# Tuning a minibinder against a bacterial four-helix bundle

The target was a four-helix bundle protein from bacteria.

Target sequence: MAKFRFQDLIIWQEAIVIGEKLFDIADILERKKLYRFSEQLRGAGMSISNNIAEGSGSTSKKEFIQFLNITKRSTYENANILILLNKRKIIGNEELNTLLEELDI

Starting binder sequence: MLYVVLAFAALYDPFERFYGRPPRPTGESPFTAEELLRIYLEFVERNIEDERERRRLLSRLRNFSPRELFQLHYILV

This is the structural model for those sequences.
């Protein structure tokens, strides 16, 4: 069956994998009633793959690259949120380091 | 992969100036994965002055699968 071309992009596939892990963290935050953190993380996590997918529909390579720059900034936003969660002892050092490595896509 | 794509996107004008035109596809790449790897490795070795960045890019590129190399080239060119 036909599928969207962005689904074949390795960068998109990697973004989906890390996005799912960020959603798992957001679910934990929601259960701890940390709703502001949870909502911010869901948005930031989704932005990674969203910008790749949206950029893949661009009419030029230059425009696509601009979306990929936004994708990179989204990974920084996620890293910042995770660091804040670690500072507040919500996630441990081992988990933080693993997630930061995975965000270095 | 994203890191590598953006690193080359930032440097693409110097790549083109140094080698003339990048190896050119007209829709499809005429190069094997091995040829693409050599081209991108040579560019990094000759043009990336910062040792840490150079080492990181070389390490990433050497571990790319053929599919990653073709997609890198497709996105950039």
């Amino acid at each position: 069956m036909a599928k969207f071309r962005f689904q074949d992009l390795i960068i998109w596939q990697e973004a989906i994998v890390i996005g799912e892990k960020l959603f798992d963290i957001a679910d934990i935050l929601e259960r701890k009633k940390l709703y502001r953190f949870s909502e911010q993380l869901r948005g930031a996590g989704m932005s990674i793959s969203n910008n790749i997918a949206e950029g893949s529909g661009s009419t030029s390579k230059k425009e696509f690259i601009q979306f990929l720059n936004i994708t990179k900034r989204s990974t920084y936003e996620n890293a910042n949120i995770l660091i804040l969660l670690n500072k507040r002892k919500i996630i441990g050092n081992e988990e933080l380091n693993t997630l930061l490595e995975e965000l270095d896509i | 992969m994203l890191y590598v794509v953006l690193a080359f996107a930032a440097l693409y004008d110097p790549f083109e100036r140094f080698y003339g035109r990048p190896p050119r596809p007209t829709g499809e790449s005429p190069f094997t994965a091995e040829e693409l790897l050599r081209i991108y490795l040579e560019f990094v070795e000759r043009n990336i002055e910062d040792e840490r960045e150079r080492r990181r890019l070389l390490s990433r590129l050497r571990n790319f699968s053929p599919r990653e190399l073709f997609q890198l080239h497709y996105i950039l060119v």

Every structure and binding outcome here is a computed prediction, not a measurement.

## Round 1

The variant with Leu2→Ile, Leu6→Gln and Val77→Asp was predicted to bind far less avidly than its parent, the starting design, and was dropped. In the binder's first helix, Leu6 had rested against target Leu68, Asn69 and Lys72. Glutamine hydrogen-bonded to Asn69 but gave up Leu68. Binder Ile2 kept its predecessor's partners and added target Lys72, while the terminal Asp77 only grazed target Lys61, as valine had. Losing hydrophobic contact at position 6 may have hurt, though no swap was tested alone.

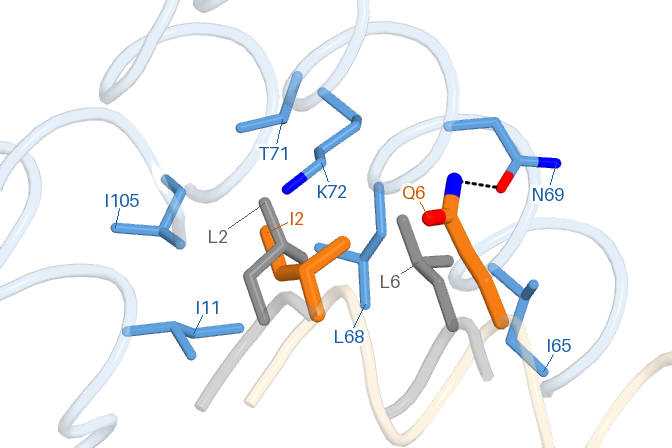
Leu2→Ile and Leu6→Gln, with old side chains in gray, new ones in orange, and target residues including Leu68, Asn69 and Lys72 in blue. In every panel, a dashed line is a polar contact in that particular model; a bond that most other predictions lack is treated as absent in the text.

## Round 2

Carrying Ala9→Glu, Arg67→Tyr and Glu68→His, the binder was predicted to bind far worse, so the parent stayed. Binder Ala9, in the first helix, had touched target Ile65. In the fourth helix, Arg67 and Glu68 had both leaned on target Ile10, with the arginine also hydrogen-bonding to the backbone of target Asp8. The variant could not be placed reliably, but a new charge beside hydrophobic Ile65 was one plausible cost.

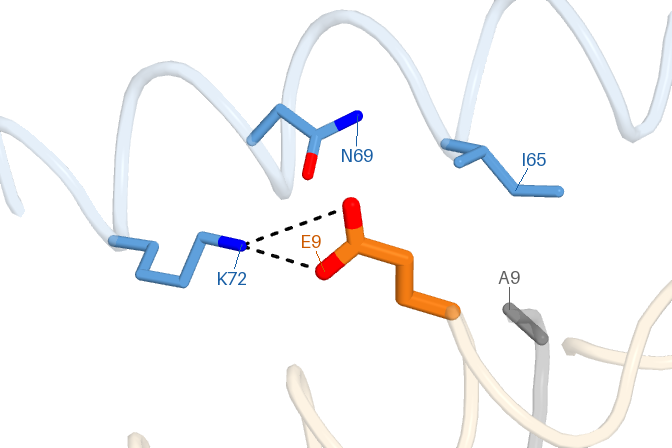
Ala9→Glu with target Ile65, Asn69 and Lys72.

## Round 3

Our model estimated that Val5→Ile left binding about the same. Valine, in the binder's first helix, had only brushed target Ile65 and Leu68, whereas the slightly larger isoleucine settled against target Ile11. That hydrophobic contact brought no clear benefit, and Val5 stayed.

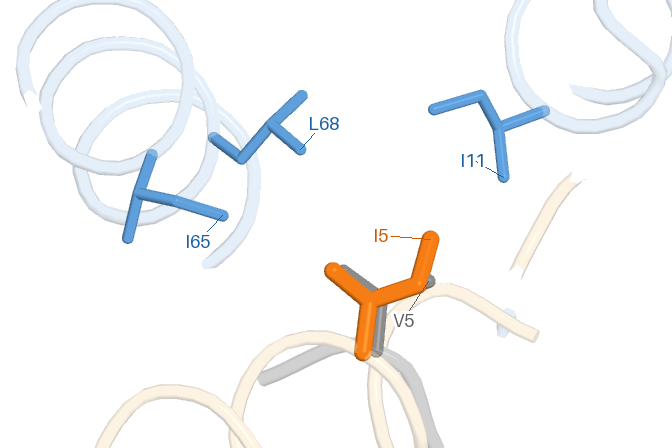
Val5→Ile with target Ile11, Ile65 and Leu68.

## Round 4

Introducing Leu2→Phe, Arg67→His and Glu68→Asn sharply lowered the binder's predicted affinity. Binder Leu2 had nestled among target Leu68, Thr71 and Ile105, while Arg67 and Glu68 had covered target Ile10. No dependable bound structure emerged. Phenylalanine may have been too bulky, or histidine too short to reach the backbone of target Asp8. None of the swaps was kept.

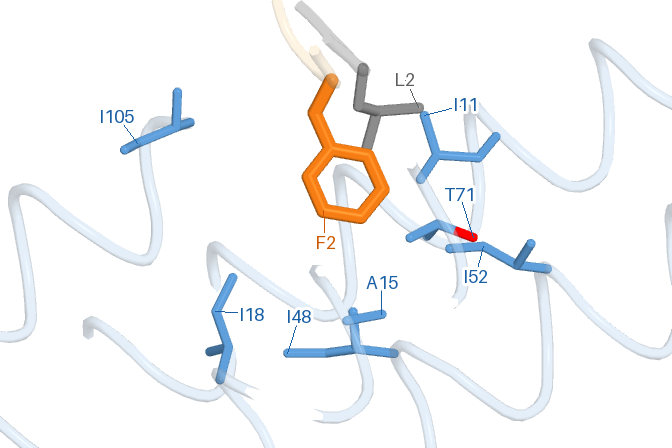
Leu2→Phe with target residues including Ile11, Thr71 and Ile105.

## Round 5

With Leu2→Gln, Arg60→Gln and Tyr74→Gln, the binder was expected to attach much less firmly, and the parent stood. The swaps made hydrophobic position 2 polar and removed the charge behind a salt bridge from Arg60, in the binder's third helix, to target Asp104. They also replaced Tyr74, in the fourth helix, which had shared a backbone hydrogen bond with target Lys61. Any of these could have mattered, but the new arrangement was too uncertain to interpret.

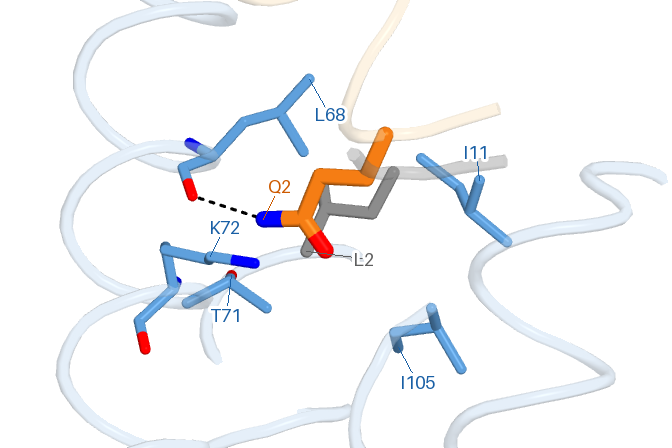
Leu2→Gln with target residues including Leu68, Thr71 and Ile105.

## Round 6

The Tyr3→Val, Arg67→Trp and Gln71→Ile variant was predicted to bind far less avidly than the parent and was discarded. Binder Tyr3 had bonded backbone to backbone with target Ile105. In the binder's fourth helix, Gln71 had hydrogen-bonded to the target backbone at Asp8 and Ile10, and Arg67 at Asp8. Isoleucine has no polar side-chain group to make such bonds, a possible reason for the loss, although the model found no convincing way to seat this variant.

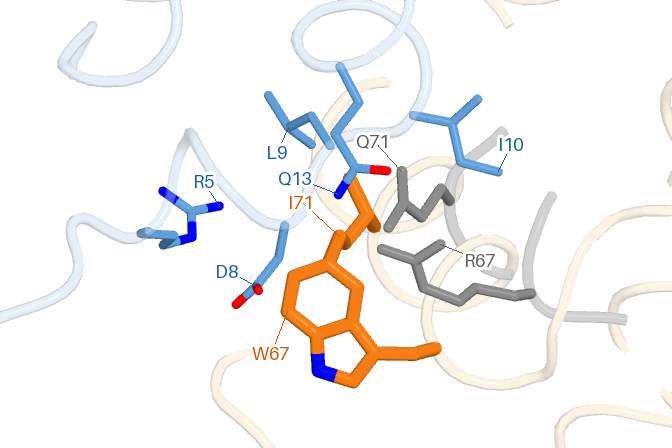
Gln71→Ile and Arg67→Trp with target residues including Asp8, Leu9 and Ile10.

## Round 7

Our model estimated that Pro25→Ala greatly boosted binding, and this variant became the parent. Position 25 lay in a binder loop, where neither residue made lasting contact with the target. Yet the start of the binder shifted: Leu2 left target Leu68, Thr71 and Ile105 for Ile11, and binder Met1 and Leu2 both gained backbone hydrogen bonds to target Glu14. That seating may have accounted for the gain, but the contacts did not explain how a distant swap produced it.

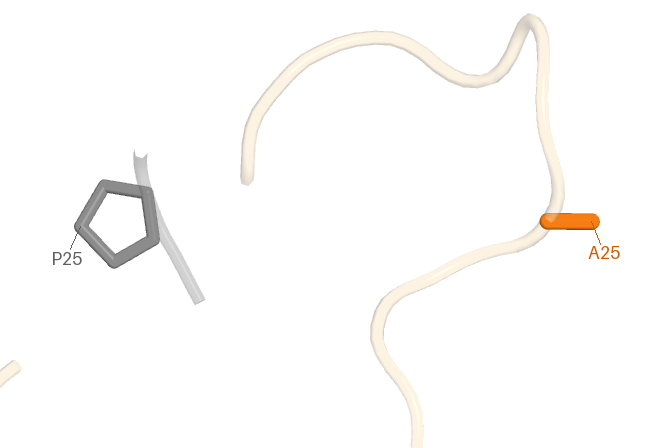
Pro25→Ala, with the old binder laid onto the new pose and no target residue close enough to draw.

## Round 8

Carrying Pro30→Gly, the binder was predicted to bind like its parent. This loop position had no stable target contact before or after. Glycine allows a backbone much more freedom than proline, but that seemed to matter little here, and Pro30 was retained.

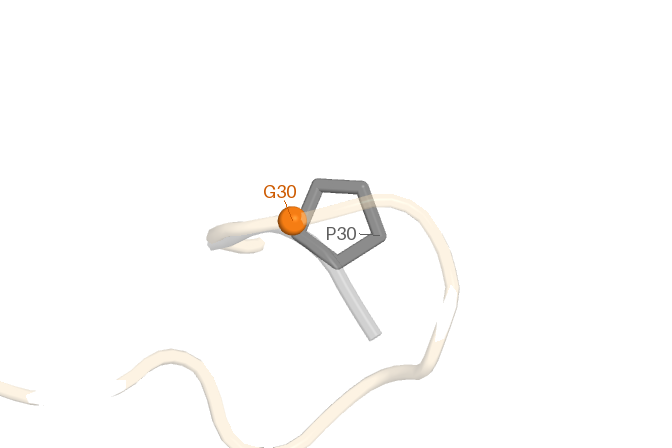
Pro30→Gly, with no target residue near enough to show.

## Round 9

Introducing Leu11→Lys greatly lowered the computed affinity, so leucine stayed. Neither residue at this first-helix position steadily touched the target. Elsewhere, binder Leu2 lost target Ile11 and Glu14 and moved to Leu68, Thr71 and Lys72, close to its original seat, while binder Tyr3 lost target Asp104. Leu11 may have supported the binder's own fold in a way that a charged lysine could not.

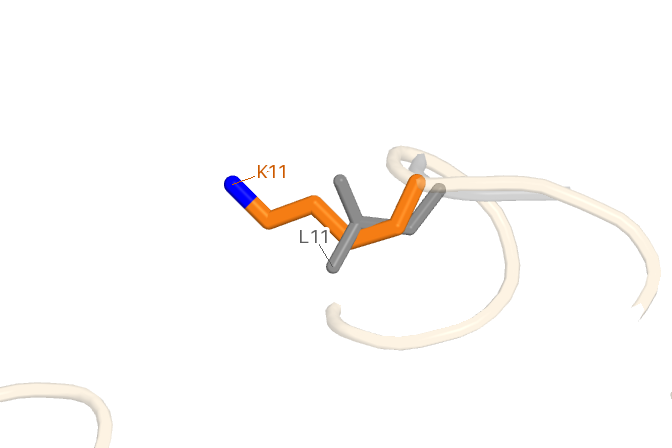
Leu11→Lys, with the old binder laid onto the new pose and no target residue within drawing range.

## Round 10

With Ala10→Ser, Pro22→Val and Glu42→Arg, the binder was expected to attach more firmly, and all three swaps passed into the new parent. In the first helix, Ser10 kept alanine's backbone hydrogen bond to target Asn69 and added a hydrogen bond to target Lys72, a natural partner for a small hydroxyl group. Binder Val22, in a loop, and Arg42, in the second helix, stayed off the interface like their predecessors. The new bond offered an appealing explanation, but serine's share of the gain was not isolated.

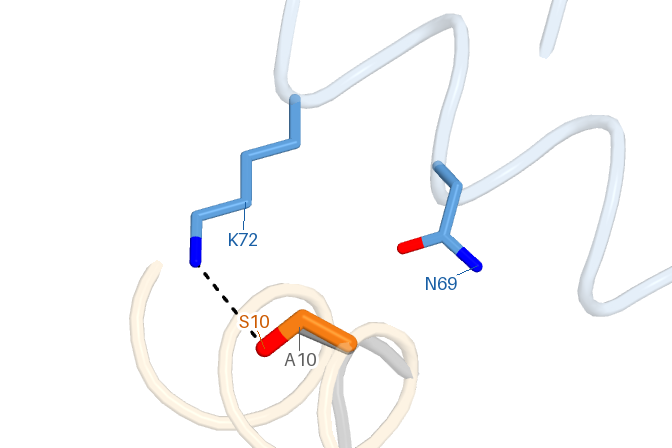
Ala10→Ser with target Asn69 and Lys72.

## Round 11

The Glu16→Ile variant was predicted to bind about as well as the parent. Glu16, in the binder's first helix, had formed a salt bridge with target Lys62, and isoleucine put no lasting contact in its place. The bridge apparently added little, as often happens when water competes for charged groups. The parent kept Glu16.

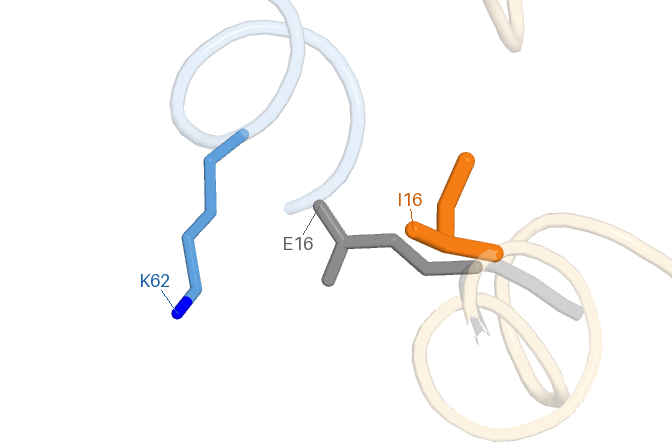
Glu16→Ile with target Lys62.

## Round 12

Carrying Tyr12→Gln, the binder bound far worse in the model, and the swap was rejected. The tyrosine, in the first helix, had lain against target Lys62 and Ile65, whereas glutamine merely skimmed target Asn69. Binder Ala9 also lost Ile65 and Ser10 lost its backbone bond to Asn69, although binder Ile75 picked up target Leu9. The broad aromatic ring probably helped seat this whole stretch of helix.

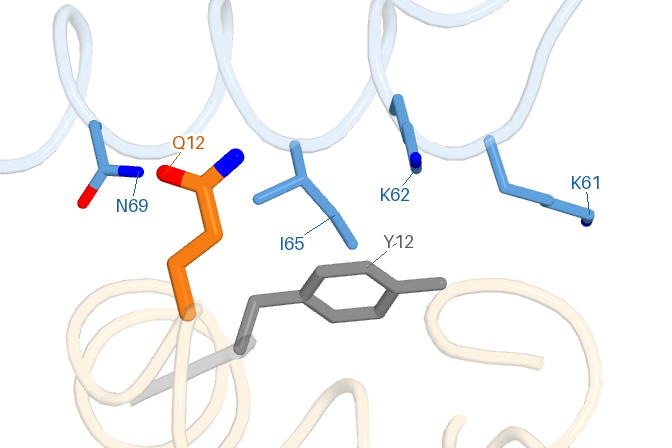
Tyr12→Gln with target Lys61, Lys62, Ile65 and Asn69.

## Round 13

Our model estimated that Ala25→Pro left binding essentially unchanged, and Ala25 stayed. Again, neither loop residue engaged the target. Reversing the swap from round 7 did not reverse its large gain, and the contacts did not say why. The swaps from round 10 may have made this position less important.

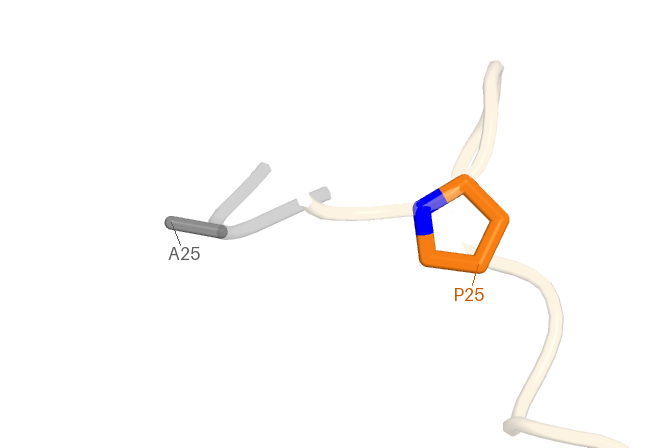
Ala25→Pro, with the old binder laid onto the new pose and no target residue close enough to appear.

## Round 14

Introducing Arg67→Lys roughly preserved the predicted affinity. Lysine still lay against target Ile10 but lacked arginine's hydrogen bond to the backbone of target Asp8. This suggested that the bond was dispensable, at least while a long side chain covered Ile10. Arg67 remained in the parent.

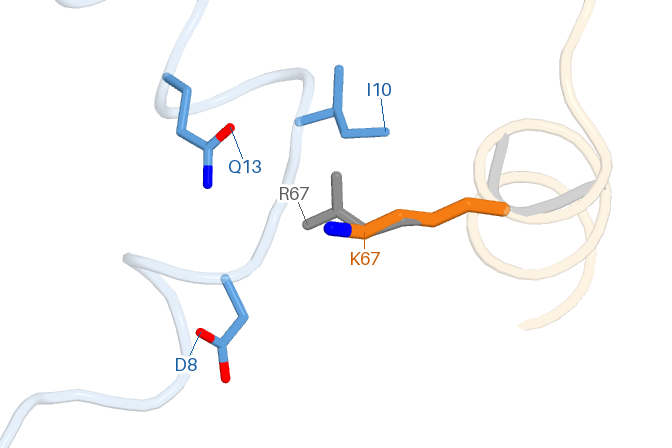
Arg67→Lys with target Asp8, Ile10 and Gln13.

## Round 15

With Leu2→Phe, Leu6→Asp and Glu68→Ile, the binder was expected to attach far less firmly, and the variant was set aside. In the parent, Leu2 met target Ile11 and Glu14, Leu6 sat against target Leu68, Thr71 and Lys72, and Glu68 touched target Ile10 near the like-charged Glu14. Any relief from removing that repulsion was apparently outweighed, perhaps by placing aspartate's charge in a hydrophobic contact. Without a trustworthy bound structure, the cause stayed open.

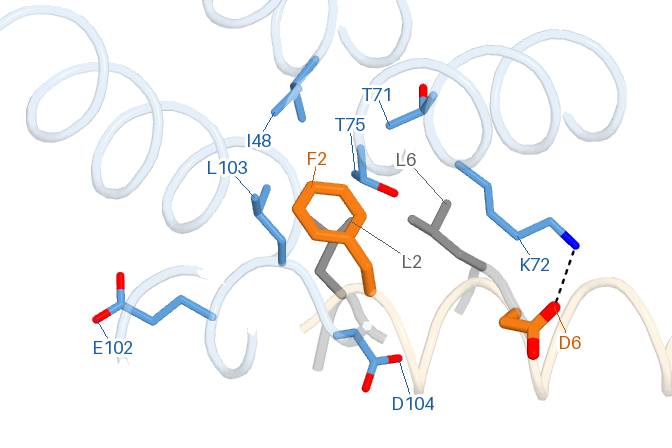
Leu2→Phe and Leu6→Asp with target residues including Thr71, Lys72 and Asp104.

## Round 16

The Arg67→Thr, Tyr74→Trp and Leu76→Ala variant was predicted to bind less avidly than the parent and was not kept. All three swaps lay in the binder's fourth helix. Trp74 retained the backbone bond to target Lys61 and added contact with target Leu9 and Phe64. However, the short Thr67 lost target Asp8 and scarcely reached Ile10, and Ala76 gave up a faint contact with target Ile65. Binder Glu16 and Ile75 also lost target Lys62 and Ile11, respectively. Together, these losses may have outweighed anything the larger ring offered.

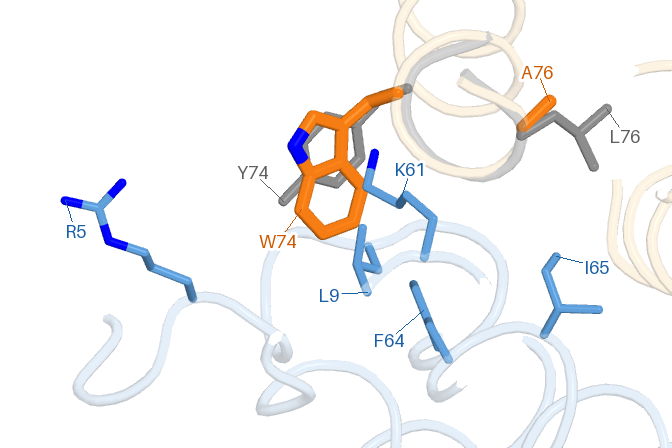
Tyr74→Trp and Leu76→Ala with target residues including Leu9, Lys61, Phe64 and Ile65.

## Round 17

Our model estimated that Val5→Leu greatly diminished binding, so valine stayed. Leucine kept the contact with target Ile11 and even added target Leu68, leaving the drop unexplained by contacts alone. Isoleucine had been tolerated here in an earlier parent, so the position may have preferred side chains that branch next to the backbone, as valine and isoleucine do.

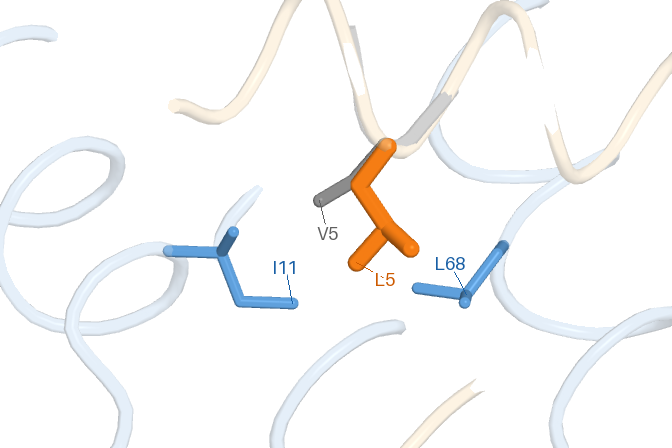
Val5→Leu with target Ile11 and Leu68.

## Round 18

Carrying Tyr3→Ile, the binder was predicted to bind worse, and the parent was retained. Tyr3, in the binder's first helix, had rested on target Asp104, while isoleucine touched both Asp104 and Ile105. No lost partner accounted for the result, though a flat ring may have fitted the end of the target chain better.

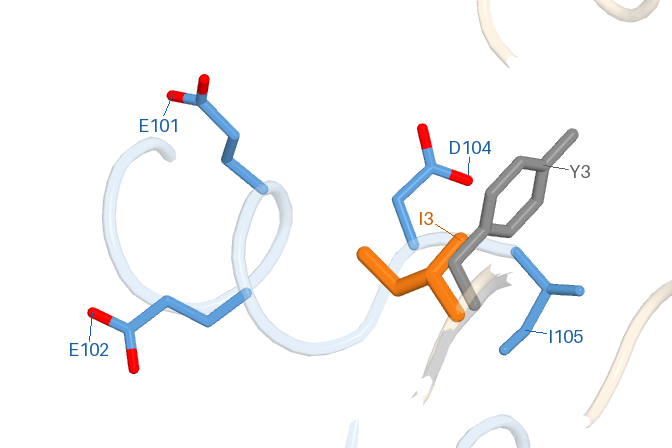
Tyr3→Ile with target Glu101, Glu102, Asp104 and Ile105.

## The best design

The best design came from round 10 and differed from the start by Ala10→Ser, Pro22→Val, Pro25→Ala and Glu42→Arg. It was predicted to bind far better than the starting binder, with a confidently modeled interface.

Final binder sequence: MLYVVLAFASLYDPFERFYGRVPRATGESPFTAEELLRIYLRFVERNIEDERERRRLLSRLRNFSPRELFQLHYILV

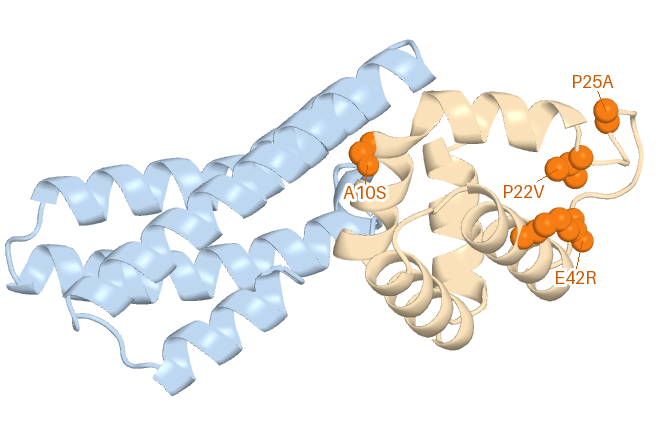
The final complex, with the target in pale blue, the binder in pale orange and the side chains that differ from the start as orange spheres.

## What this target wants from a binder

The predictions favored a closely fitted hydrophobic face on the binder's first helix. Leu2 and Val5 met target Ile11, Leu6 and Ala9 covered the patch around target Leu68, and Tyr12 lay over target Lys62 and Ile65. Single swaps gave the clearest preferences: tyrosine at positions 3 and 12, valine or isoleucine at 5, and leucine over lysine at 11, away from the interface. The better-predicted designs also had backbone bonds from binder Met1 and Leu2 to target Glu14, and the best added a small polar Ser10 beside target Lys72.

On the binder's fourth helix, the favored design had a long arginine at 67 against target Ile10, where lysine also served, along with Gln71 bonding to the target backbone and hydrophobic Ile75 against target Ile11 and Phe64. Binder Arg56 and Arg60 supplied positive charge for target Asp104. Apart from position 67, none of these was tested alone.

The predictions disfavored combinations that put polar or charged residues at binder positions 2, 6 or 9, or phenylalanine at 2. They also did not reward extra contacts for their own sake: some swaps touched more of the target and fared worse, while the salt bridge from binder Glu16 could be lost at little predicted cost.